Researcher: The target is the DUF6968 domain-containing protein from an unclassified Mesorhizobium, and the binder is an antibody Fv.

Target sequence: MAETFIERHFELGSTDEVTARFFRPVKRELDFCCDYEIAWPDKTRRFHAYGIDEVQALTLALRMAHANLLSSPEAKRGEIRWLGSSDLGLPVDSLPNPPSV
Starting design, heavy-chain then light-chain, each numbered sequentially: VH: EVQLVESGPALVKPTQTLTLTCSFSGFSISSSDVYISWIRQPPGKALEWLALISVSEDLNYITYSSSLKTRLTISKDTSKSQVVLTMTNMDPVDTATYYCARMLPTRESDGGGLDLWGRGTLVTVSS VL: QPVLTQPPSASGTPGQRVTISCSGSSSYIDKLYISWYQQVPGTAPKLLIYGNSKRPSGVPDRFSGSKSATSASLAISGLQSEDEADYYCAAPTPDDYLARVFGGGTKLTVL

The two are predicted to dock like this:
């Protein structure tokens, strides 16, 4: 059973919350799997990120979770915030020239 | 039947923007990690990976070739079962056959693999 | 961008065993899953091997894959004339596990 390793709580509108939960990366045969969840008030969805080591798997999980949140209708309506900001404080990509915002 | 079909212009002038569409059918995108990639191949040359997008309903992850990322945009329209690639500032060296391909879900295939390919579409950039 | 190096060509006669190599710089491929693709001239590539050594359904068992710390190999036993094709290896990139890089390709000639 994977255990929650780290998480972040996001404000959702004025009274609710959405949470990104990341589980400790686990070794597969050659690579690593970092599971994460996006927990909305009415549903929780689980996803899987993979990497060559624990760091790469966790890094990809953080980027994928960021993409999950930003693509949601709630984010497009400006309803998801972290510390009052629409900047969710999650990594965007690992490339030397990050994409335009 | 499971298939991918590329469509777009056969001829593009230098500096123009290329738009290619990958129409996919015959597999579910509701509950699995499904990815579509674009790959190109200049005549007589090697395969070159361009971009990938998740087509699963609730994941919207995108990644690009680092060398071409400033020229590429990938998007999807799941209601039309389509992935669209846009490449700006075309040059004669971009003449190639462009393929879209499905990547095996990484949970089921160690490291992923491009298990289903379209037949490709040749794009010629005039000199 | 990492580079996967393949010999530009290989050859064999019907019935022989042929190997095609795929190597990365330093220890790049040591902990990666390698996939292999066959491209018959005029056609789209076809997945031949994934996960270093696994065959998709429909790929004959005379195709096999293996990998060491520095090199991956595709072996074709019982070589047949229809095996004449280009062969490409591929691996994830260090920057993004979902991104890919292809080797330069090997043209296999069946003599």
């Amino acid at each position: 059973m994977a255990e929650t390793f780290i998480e972040r709580h996001f404000e959702l509108g004025s009274t609710d919350e959405v949470t990104a939960r990341f589980f400790r990366p686990v070794k597969r045969e050659l690579d690593f799997c970092c599971d994460y969840e996006i927990a909305w008030p009415d549903k929780t969805r689980r996803f899987h990120a993979y990497g060559i080591d624990e760091v790469q798997a966790l890094t990809l999980a953080l980027r994928m979770a960021h993409a999950n949140l930003l693509s949601s209708p709630e984010a497009k309506r400006g309803e998801i915030r972290w510390l009052g900001s629409s900047d969710l404080g999650l990594p965007v990509d690992s490339l030397p020239n990050p994409p335009s915002v | 039947e499971v298939q991918l079909v590329e469509s777009g212009p056969a001829l593009v002038k230098p500096t123009q923007t290329l738009t290619l569409t990958c129409s996919f059918s015959g597999f579910s995108i509701s509950s699995s990690d499904v990815y579509i990639s674009w790959i190109r191949q200049p005549p007589g040359k090697a395969l070159e990976w361009l971009a990938l997008i998740s087509v699963s309903e609730d994941l919207n992850y995108i990644t690009y070739s680092s060398s071409l990322k400033t020229r590429l945009t990938i998007s999807k329209d799941t209601s039309k079962s389509q992935v669209v690639l846009t490449m700006t500032n075309m040059d004669p060296v971009d003449t190639a056959t462009y393929y879209c391909a499905r990547m095996l879900p990484t949970r089921e295939s160690d490291g992923g693999g491009l298990d289903l390919w379209g037949r490709g579409t040749l794009v010629t950039v005039s000199s | 961008q990492p580079v996967l190096t393949q010999p530009p060509s290989a050859s064999g006669t019907p019935g022989q065993r042929v190997t095609i190599s795929c190597s990365g710089s330093s220890s790049y491929i040591d902990k990666l899953y390698i996939s292999w693709y066959q491209q018959v001239p005029g056609t789209a590539p076809k997945l031949l091997i994934y996960g270093n050594s696994k065959r998709p359904s429909g790929v004959p068992d005379r195709f096999s894959g293996s990998k060491s710390a520095t090199s991956a190999s595709l072996a074709i036993s019982g070589l047949q004339s229809e095996d004449e094709a280009d062969y490409y290896c591929a691996a994830p990139t260090p920057d993004d596990y979902l991104a890919r890089v292809f080797g330069g390709g090997t043209k296999l000639t069946v003599l």

Structures and effects alike are computed, not measured: each change is judged by comparing how a structure prediction model scores the interface with and without it. The first trial pairs heavy-chain L59I, in CDR-H2, with light-chain D95Q, in CDR-L3. What do they do?

Modeller: Together they are predicted to be neutral, so the working design stays as it is. Heavy-chain L59 packs against target M64, and isoleucine keeps that contact while also reaching target F47. Light-chain D95 hydrogen-bonds to target R63 through its backbone, and Q95 does the same. The likely reason for so little effect is that one greasy side chain replaces another, while the light-chain bond doesn't depend on the side chain.

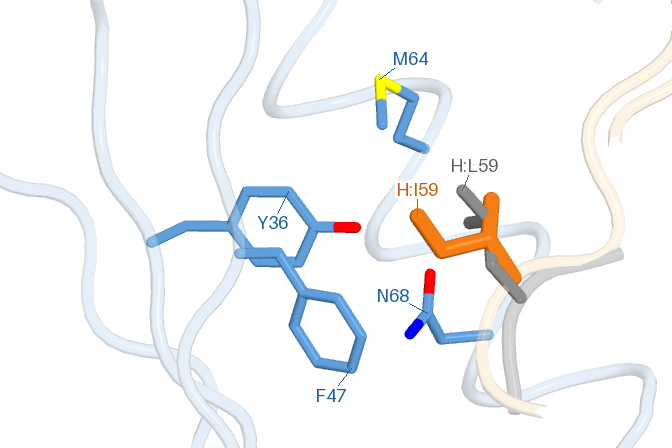
Heavy-chain L59I beside target Y36, F47, M64 and N68, with the old side chain in gray, the new one in orange and the target in blue. These views use one predicted model apiece and draw its polar contacts as dashes; some don't hold up in repeat predictions, and the text doesn't count them.

Researcher: Next to it in CDR-H2 is heavy-chain D58, which forms a salt bridge with target R45. The second trial makes it D58N and adds light-chain K31D in CDR-L1. How does that pair fare?

Modeller: This pair is predicted to be strongly deleterious, and it is dropped. D58 also packs on target F47 and makes a backbone hydrogen bond to target N68. N58 has no steady contact with the target at all, and the antibody settles in a different pose. Light-chain K31 only grazes target L30 and I52 beforehand, whereas D31 forms a backbone hydrogen bond to target R45. Asparagine has no charge to offer an arginine, which may be part of the problem, but the trial can't separate the two changes.

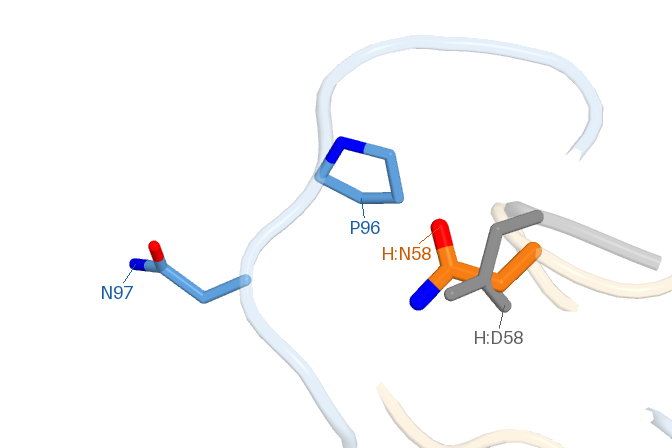
Heavy-chain D58N near target P96 and N97, with the old binder laid onto the new pose.

Researcher: In CDR-H3, heavy-chain T106 rests on target Y50. What if it becomes the slightly smaller serine, T106S, with nothing else altered?

Modeller: T106S is predicted to be neutral, and the working design is unchanged. S106 still packs on target Y50 and adds a backbone hydrogen bond to target R28. Elsewhere, heavy-chain L59 now touches target F47, and heavy-chain R107 forms a salt bridge with target D35. Those gains bring no predicted benefit, and the contacts don't say why.

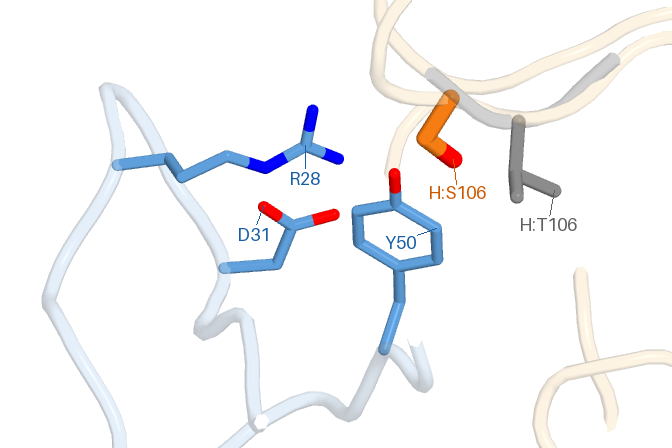
Heavy-chain T106S with target R28, D31 and Y50.

Researcher: Heavy-chain Y61, in CDR-H2, lies across target L60, R63 and M64. The fourth trial is Y61L, joined by light-chain N52T in CDR-L2. Does losing the aromatic ring matter?

Modeller: Not noticeably: the pair is predicted to be neutral and isn't carried forward. L61 keeps only target M64 and gives up L60 and R63. Light-chain N52 is at most a glancing neighbor of target L30, and T52 has no steady contact. Leucine is still hydrophobic, so holding on to the methionine may be enough here.

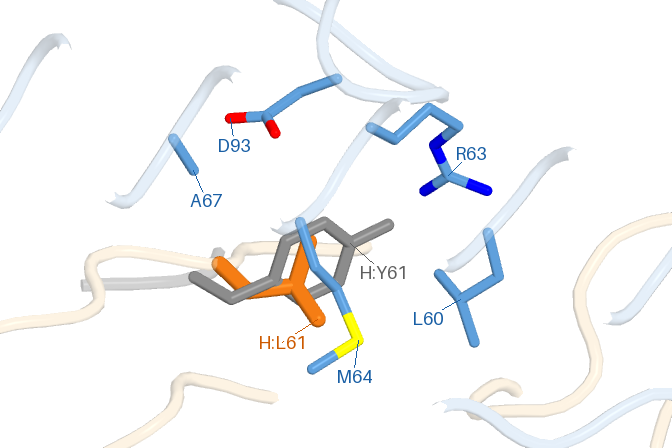
Heavy-chain Y61L with target L60, R63, M64, A67 and D93.

Researcher: Back to light-chain D95, this time alone, as D95T. It trades a negative charge for a small polar side chain, close to target R63.

Modeller: The effect is predicted to be neutral, and D95 stays. The backbone hydrogen bond to target R63 is present with either residue. That contact comes from the main chain, which probably explains why the side chain can vary.

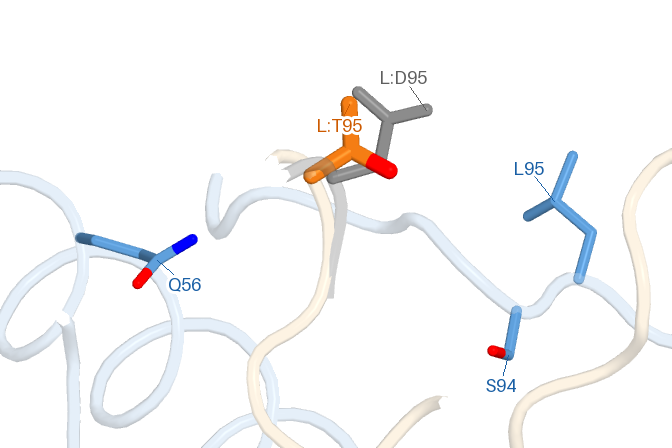
Light-chain D95T with target Q56, S94 and L95.

Researcher: Heavy-chain R107, in CDR-H3, packs on target H48 and hydrogen-bonds to it. The sixth trial shortens it with R107N and also makes light-chain K31R. What happens?

Modeller: The two changes are predicted to be neutral together, so neither is kept. N107 loses both contacts with target H48 and packs on target Y50 instead. Light-chain R31, like the lysine before it, sits at the edge and only brushes target L30. Swapping one neighbor for another may leave the balance about even.

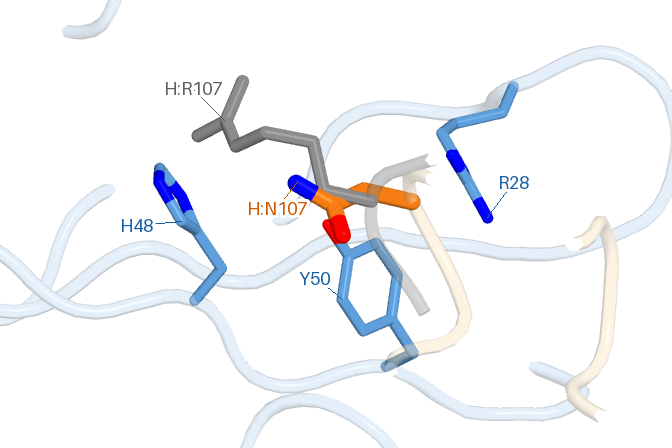
Heavy-chain R107N with target R28, H48 and Y50.

Researcher: Light-chain T93, in CDR-L3, has only slight contact with target Q56. Can a larger, greasy side chain do more there, as T93L?

Modeller: T93L is predicted to be neutral, and the working design keeps its threonine. L93 has no steady contact with the target, not even the slight one to Q56. A hydrophobic side chain can add little where it has no surface to cover.

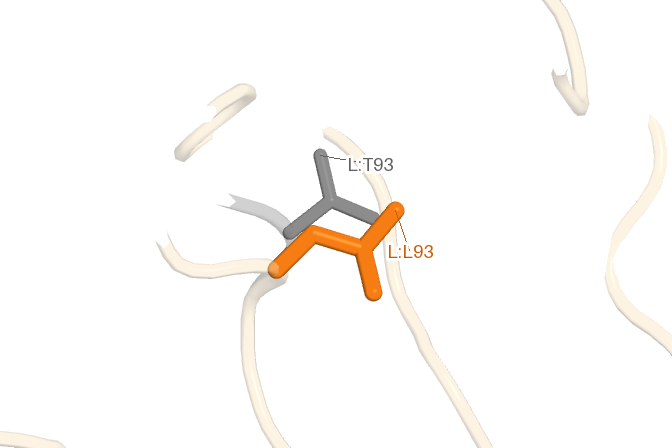
Light-chain T93L, with no target residue close enough to be drawn.

Researcher: Heavy-chain position 59 comes up again, now as L59P. Proline is rigid and cannot donate a backbone hydrogen bond, and the neighboring D58 uses its backbone to hold target N68. Does that upset the loop?

Modeller: Only a little, since L59P is predicted to be neutral; it isn't adopted. P59 packs on target F47 and M64, so the hydrophobic contact is kept and even widened. The backbone hydrogen bond from heavy-chain D58 to target N68 disappears. The wider packing may offset that loss.

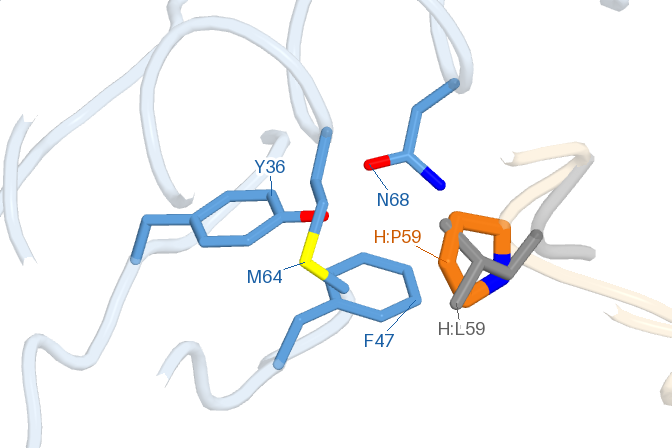
Heavy-chain L59P with target Y36, F47, M64 and N68.

Researcher: And a large aromatic at the same place? The ninth trial is heavy-chain L59F with light-chain K31R.

Modeller: That combination, too, is predicted to be neutral, and the working design stands. F59 spreads over target F47, M64 and N68, and light-chain R31 now packs on target I52. Against that, heavy-chain D58 loses its backbone hydrogen bond to target N68, and heavy-chain T106 loses its packing on target Y50. Gains and losses seem to cancel.

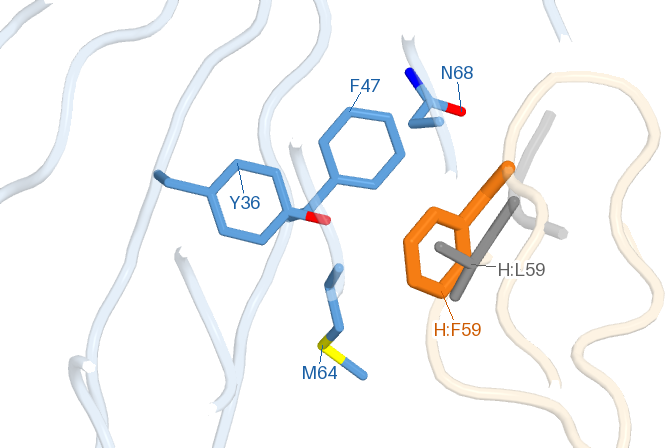
Heavy-chain L59F with target Y36, F47, M64 and N68.

Researcher: The tenth trial puts an aromatic at heavy-chain position 58, as D58Y, and removes one from CDR-L3, as light-chain Y97T. Light-chain Y97 hydrogen-bonds to target D31 and packs on D31, Y50, G51 and I52. What is the result?

Modeller: The pair is predicted to be deleterious and is set aside. Y58 still packs on target R45 and F47, but the salt bridge to R45 and the backbone hydrogen bond to N68 are gone. T97 keeps only target Y50, packing on it and hydrogen-bonding to its backbone. Heavy-chain L59 gains target F47, while light-chain L98 loses target L60. A lost charge pair and a lost aromatic surface are both plausible causes, and this trial can't apportion the blame.

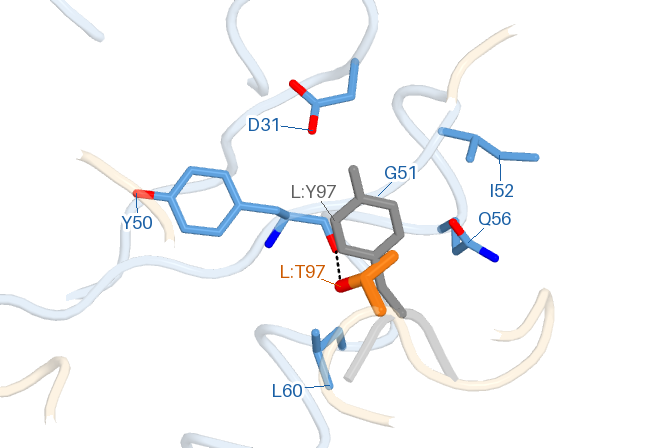
Light-chain Y97T with target D31, Y50, G51, I52, Q56 and L60.

Researcher: Heavy-chain P105, in CDR-H3, has no steady contact with the target. What does P105F do on its own?

Modeller: P105F is predicted to be beneficial, and it becomes part of the working design. F105 packs on target Y50, where the proline touched nothing. Heavy-chain D33 also gains a hydrogen bond to target H48, and heavy-chain R107 a salt bridge with target D35, while heavy-chain T106 gives up its place on Y50. One aromatic ring resting on another is a reasonable explanation, though the neighboring shifts may contribute.

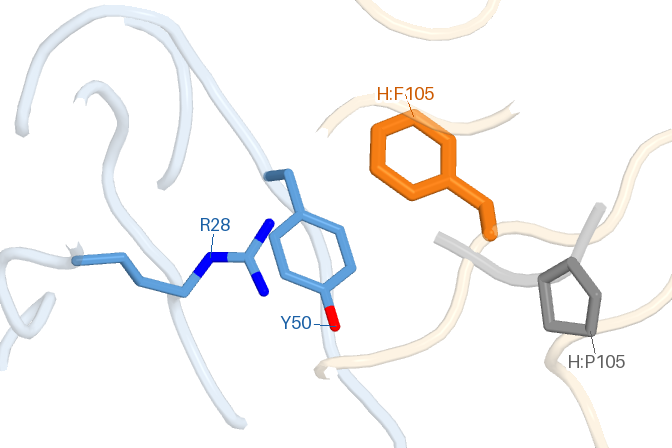
Heavy-chain P105F with target R28 and Y50.

Researcher: With F105 in place, the next change is light-chain Y97N, by itself. Asparagine can still hydrogen-bond, but it is smaller and has no ring.

Modeller: Y97N is predicted to be deleterious, so the tyrosine remains. N97 hydrogen-bonds to the backbone of target Y50 and packs on that residue, but it loses the hydrogen bond to target D31 and the packing on D31 and G51. This change stands alone, so the cost belongs to position 97. Polarity without the tyrosine's size and ring appears not to be enough.

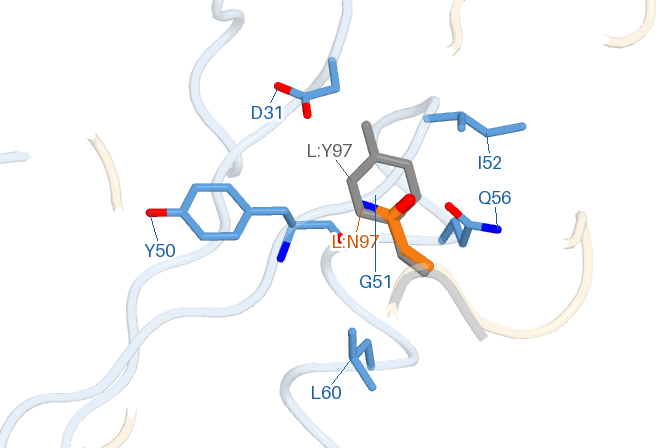
Light-chain Y97N with target D31, Y50, G51, I52, Q56 and L60.

Researcher: Does heavy-chain position 105 need to be aromatic? The thirteenth trial is F105R, together with light-chain D95Q.

Modeller: Perhaps not, as the two are predicted to be neutral against the working design, which keeps F105. R105 still packs on target Y50 and adds a backbone hydrogen bond to target H48. Light-chain D95 now has only marginal contact with target R63, and Q95 is just as loosely placed, near R63 and Q56. The long arginine probably covers Y50 well enough to stand in for the ring.

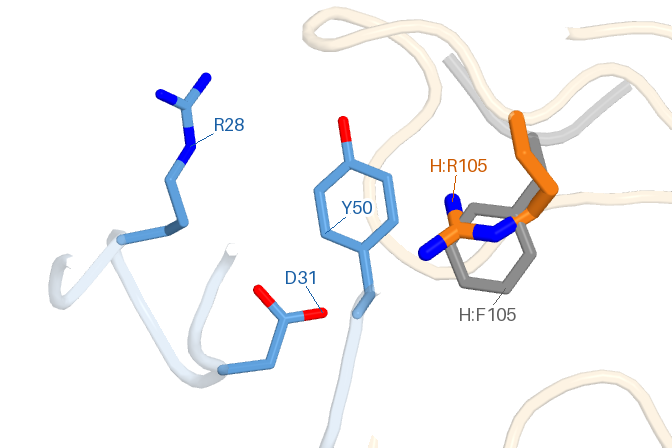
Heavy-chain F105R with target R28, D31 and Y50.

Researcher: Heavy-chain D110, in CDR-H3, sits near target E29, so two negative charges face each other. Does D110S relieve that?

Modeller: The clash of charges goes, yet D110S is predicted to be neutral and isn't taken up. S110 has slight contact with target R28, and heavy-chain D33 now packs on target H48. An aspartate here lies near a positive residue as well as a negative one, so removing its charge may bring no net gain.

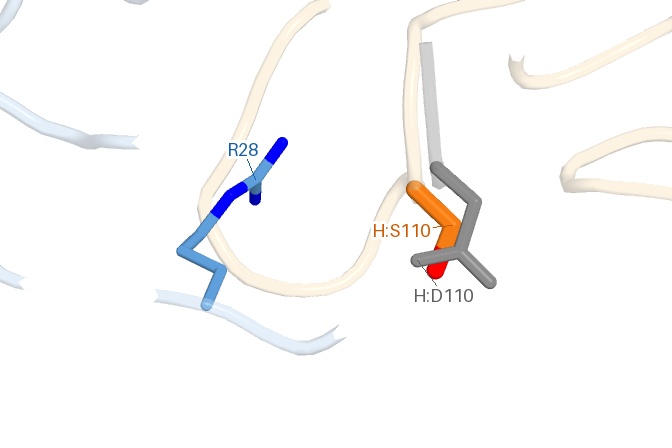
Heavy-chain D110S with target R28.

Researcher: One position earlier, heavy-chain S109 has no steady contact. What about a long, positive side chain there, S109R?

Modeller: It is predicted to be neutral, and S109 stays. R109 comes no closer than the fringe of target R28. Both are positively charged, so there is little reason to expect attraction.

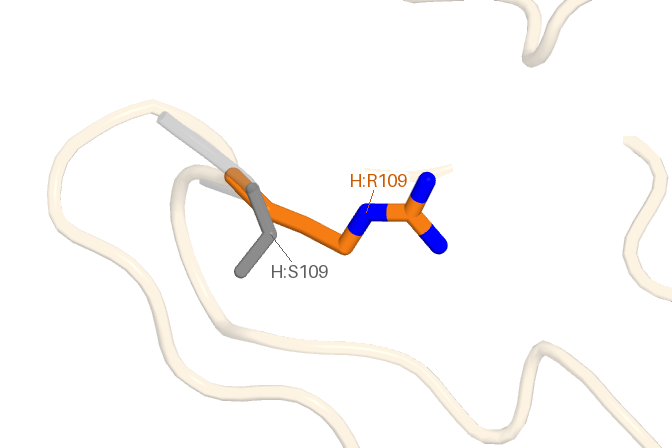
Heavy-chain S109R, with no target residue close enough to be drawn.

Researcher: The sixteenth trial changes two established contacts, with heavy-chain R107Q and light-chain Y97R. In the working design R107 has a salt bridge with target D35 and backbone hydrogen bonds to target R28 and Y50. Could an arginine at light-chain 97 pair with target D31?

Modeller: It does, but the pair is predicted to be strongly deleterious and is rejected. R97 forms that salt bridge and packs on target Y50, G51 and I52. Q107 keeps both backbone bonds, hydrogen-bonds to target D35 and H48, and packs on C33 and Y50. Elsewhere, heavy-chain D33 loses its hydrogen bond to target H48, heavy-chain Y61 its packing on R63, and light-chain L32 its packing on I52. These losses don't fully explain so large a drop, and the two changes can't be told apart.

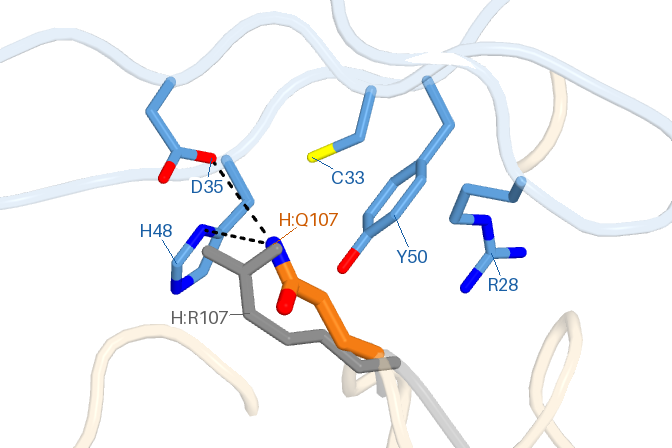
Heavy-chain R107Q with target R28, C33, D35, H48 and Y50.

Researcher: Heavy-chain D110 returns as D110E, keeping the charge on a longer side chain, alongside light-chain P94I in CDR-L3. Is the extra reach useful?

Modeller: Not measurably so in the model: the pair is predicted to be neutral and goes no further. E110 packs on target R28 but remains close to the like-charged E29. Light-chain I94 keeps the backbone hydrogen bond to target Q56 that P94 makes, and heavy-chain T106 gains one to target R28. Attraction to the arginine and repulsion from the glutamate may roughly balance.

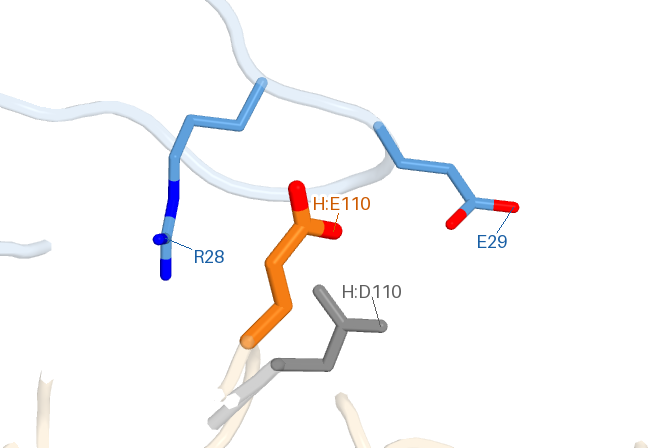
Heavy-chain D110E with target R28 and E29.

Researcher: The same lengthening can be tried at heavy-chain position 58, as D58E, here with light-chain Y33P in CDR-L1. Y33 packs on target L30. How does this pair do?

Modeller: D58E/Y33P is predicted to be beneficial, and both changes enter the working design. E58 keeps the salt bridge with target R45, the packing on F47 and the backbone hydrogen bond to N68, and it now packs on R45 too. Light-chain P33 retains only faint contact with target L30 and I52. Heavy-chain D33 trades its hydrogen bond to target H48 for one to Y50, T106 gains a backbone hydrogen bond to R28, D110 packs on R28, and R107 loses its backbone bond to Y50. Glutamate's extra length with the same charge may help, but Y33P isn't isolated, so the credit stays shared.

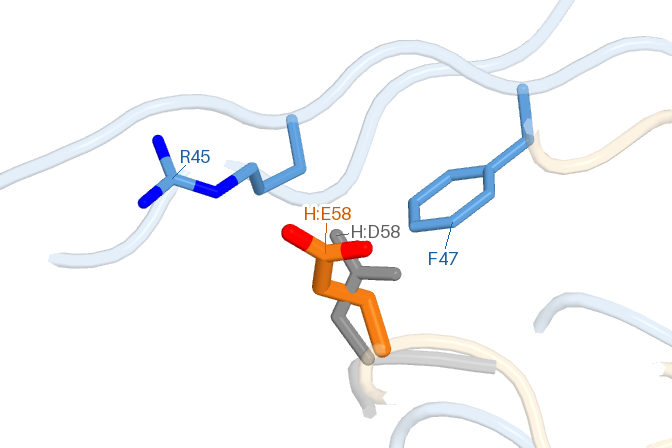
Heavy-chain D58E with target R45 and F47.

Researcher: So which design comes out on top, and what does this target want from a binder?

Modeller: The best design carries heavy-chain P105F and D58E and light-chain Y33P, and is predicted to be far better than the start.

Final design, heavy-chain then light-chain: VH: EVQLVESGPALVKPTQTLTLTCSFSGFSISSSDVYISWIRQPPGKALEWLALISVSEELNYITYSSSLKTRLTISKDTSKSQVVLTMTNMDPVDTATYYCARMLFTRESDGGGLDLWGRGTLVTVSS VL: QPVLTQPPSASGTPGQRVTISCSGSSSYIDKLPISWYQQVPGTAPKLLIYGNSKRPSGVPDRFSGSKSATSASLAISGLQSEDEADYYCAAPTPDDYLARVFGGGTKLTVL

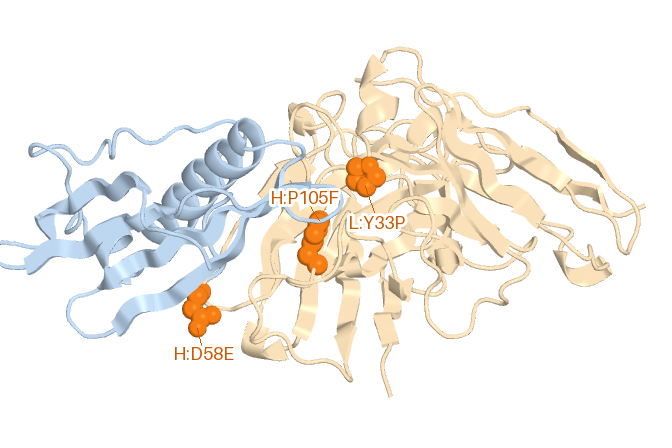
The whole final complex, with the target in pale blue, the binder in pale orange and the side chains that differ from the start as orange spheres.

The predictions favor a negative side chain at heavy-chain 58, facing target R45. Aspartate and glutamate both make the salt bridge, while the trials with asparagine and tyrosine are deleterious, though each includes a second change. At light-chain 97 they favor tyrosine, which hydrogen-bonds to target D31 and packs along D31, Y50, G51 and I52. Asparagine alone is costly there, and threonine and arginine appear only in pairs that lose ground. At heavy-chain 105, a side chain large enough to cover target Y50 is favored: phenylalanine improves on proline, and arginine holds level in a paired trial.

Heavy-chain 59 and 61 want hydrophobic contact with target M64, but the exact residue seems flexible. Light-chain 94 and 95 hold target Q56 and R63 through their backbones, so their side chains tolerate change. At heavy-chain 110, aspartate, serine and glutamate score alike; in the final model D110 forms a salt bridge with target R28 despite the nearby E29 and D31.

What to avoid, on these predictions, is giving up the negative charge opposite R45 or the tyrosine beside D31 and Y50. Nor does a new contact guarantee a gain, since several trials add contacts and still come out neutral or worse.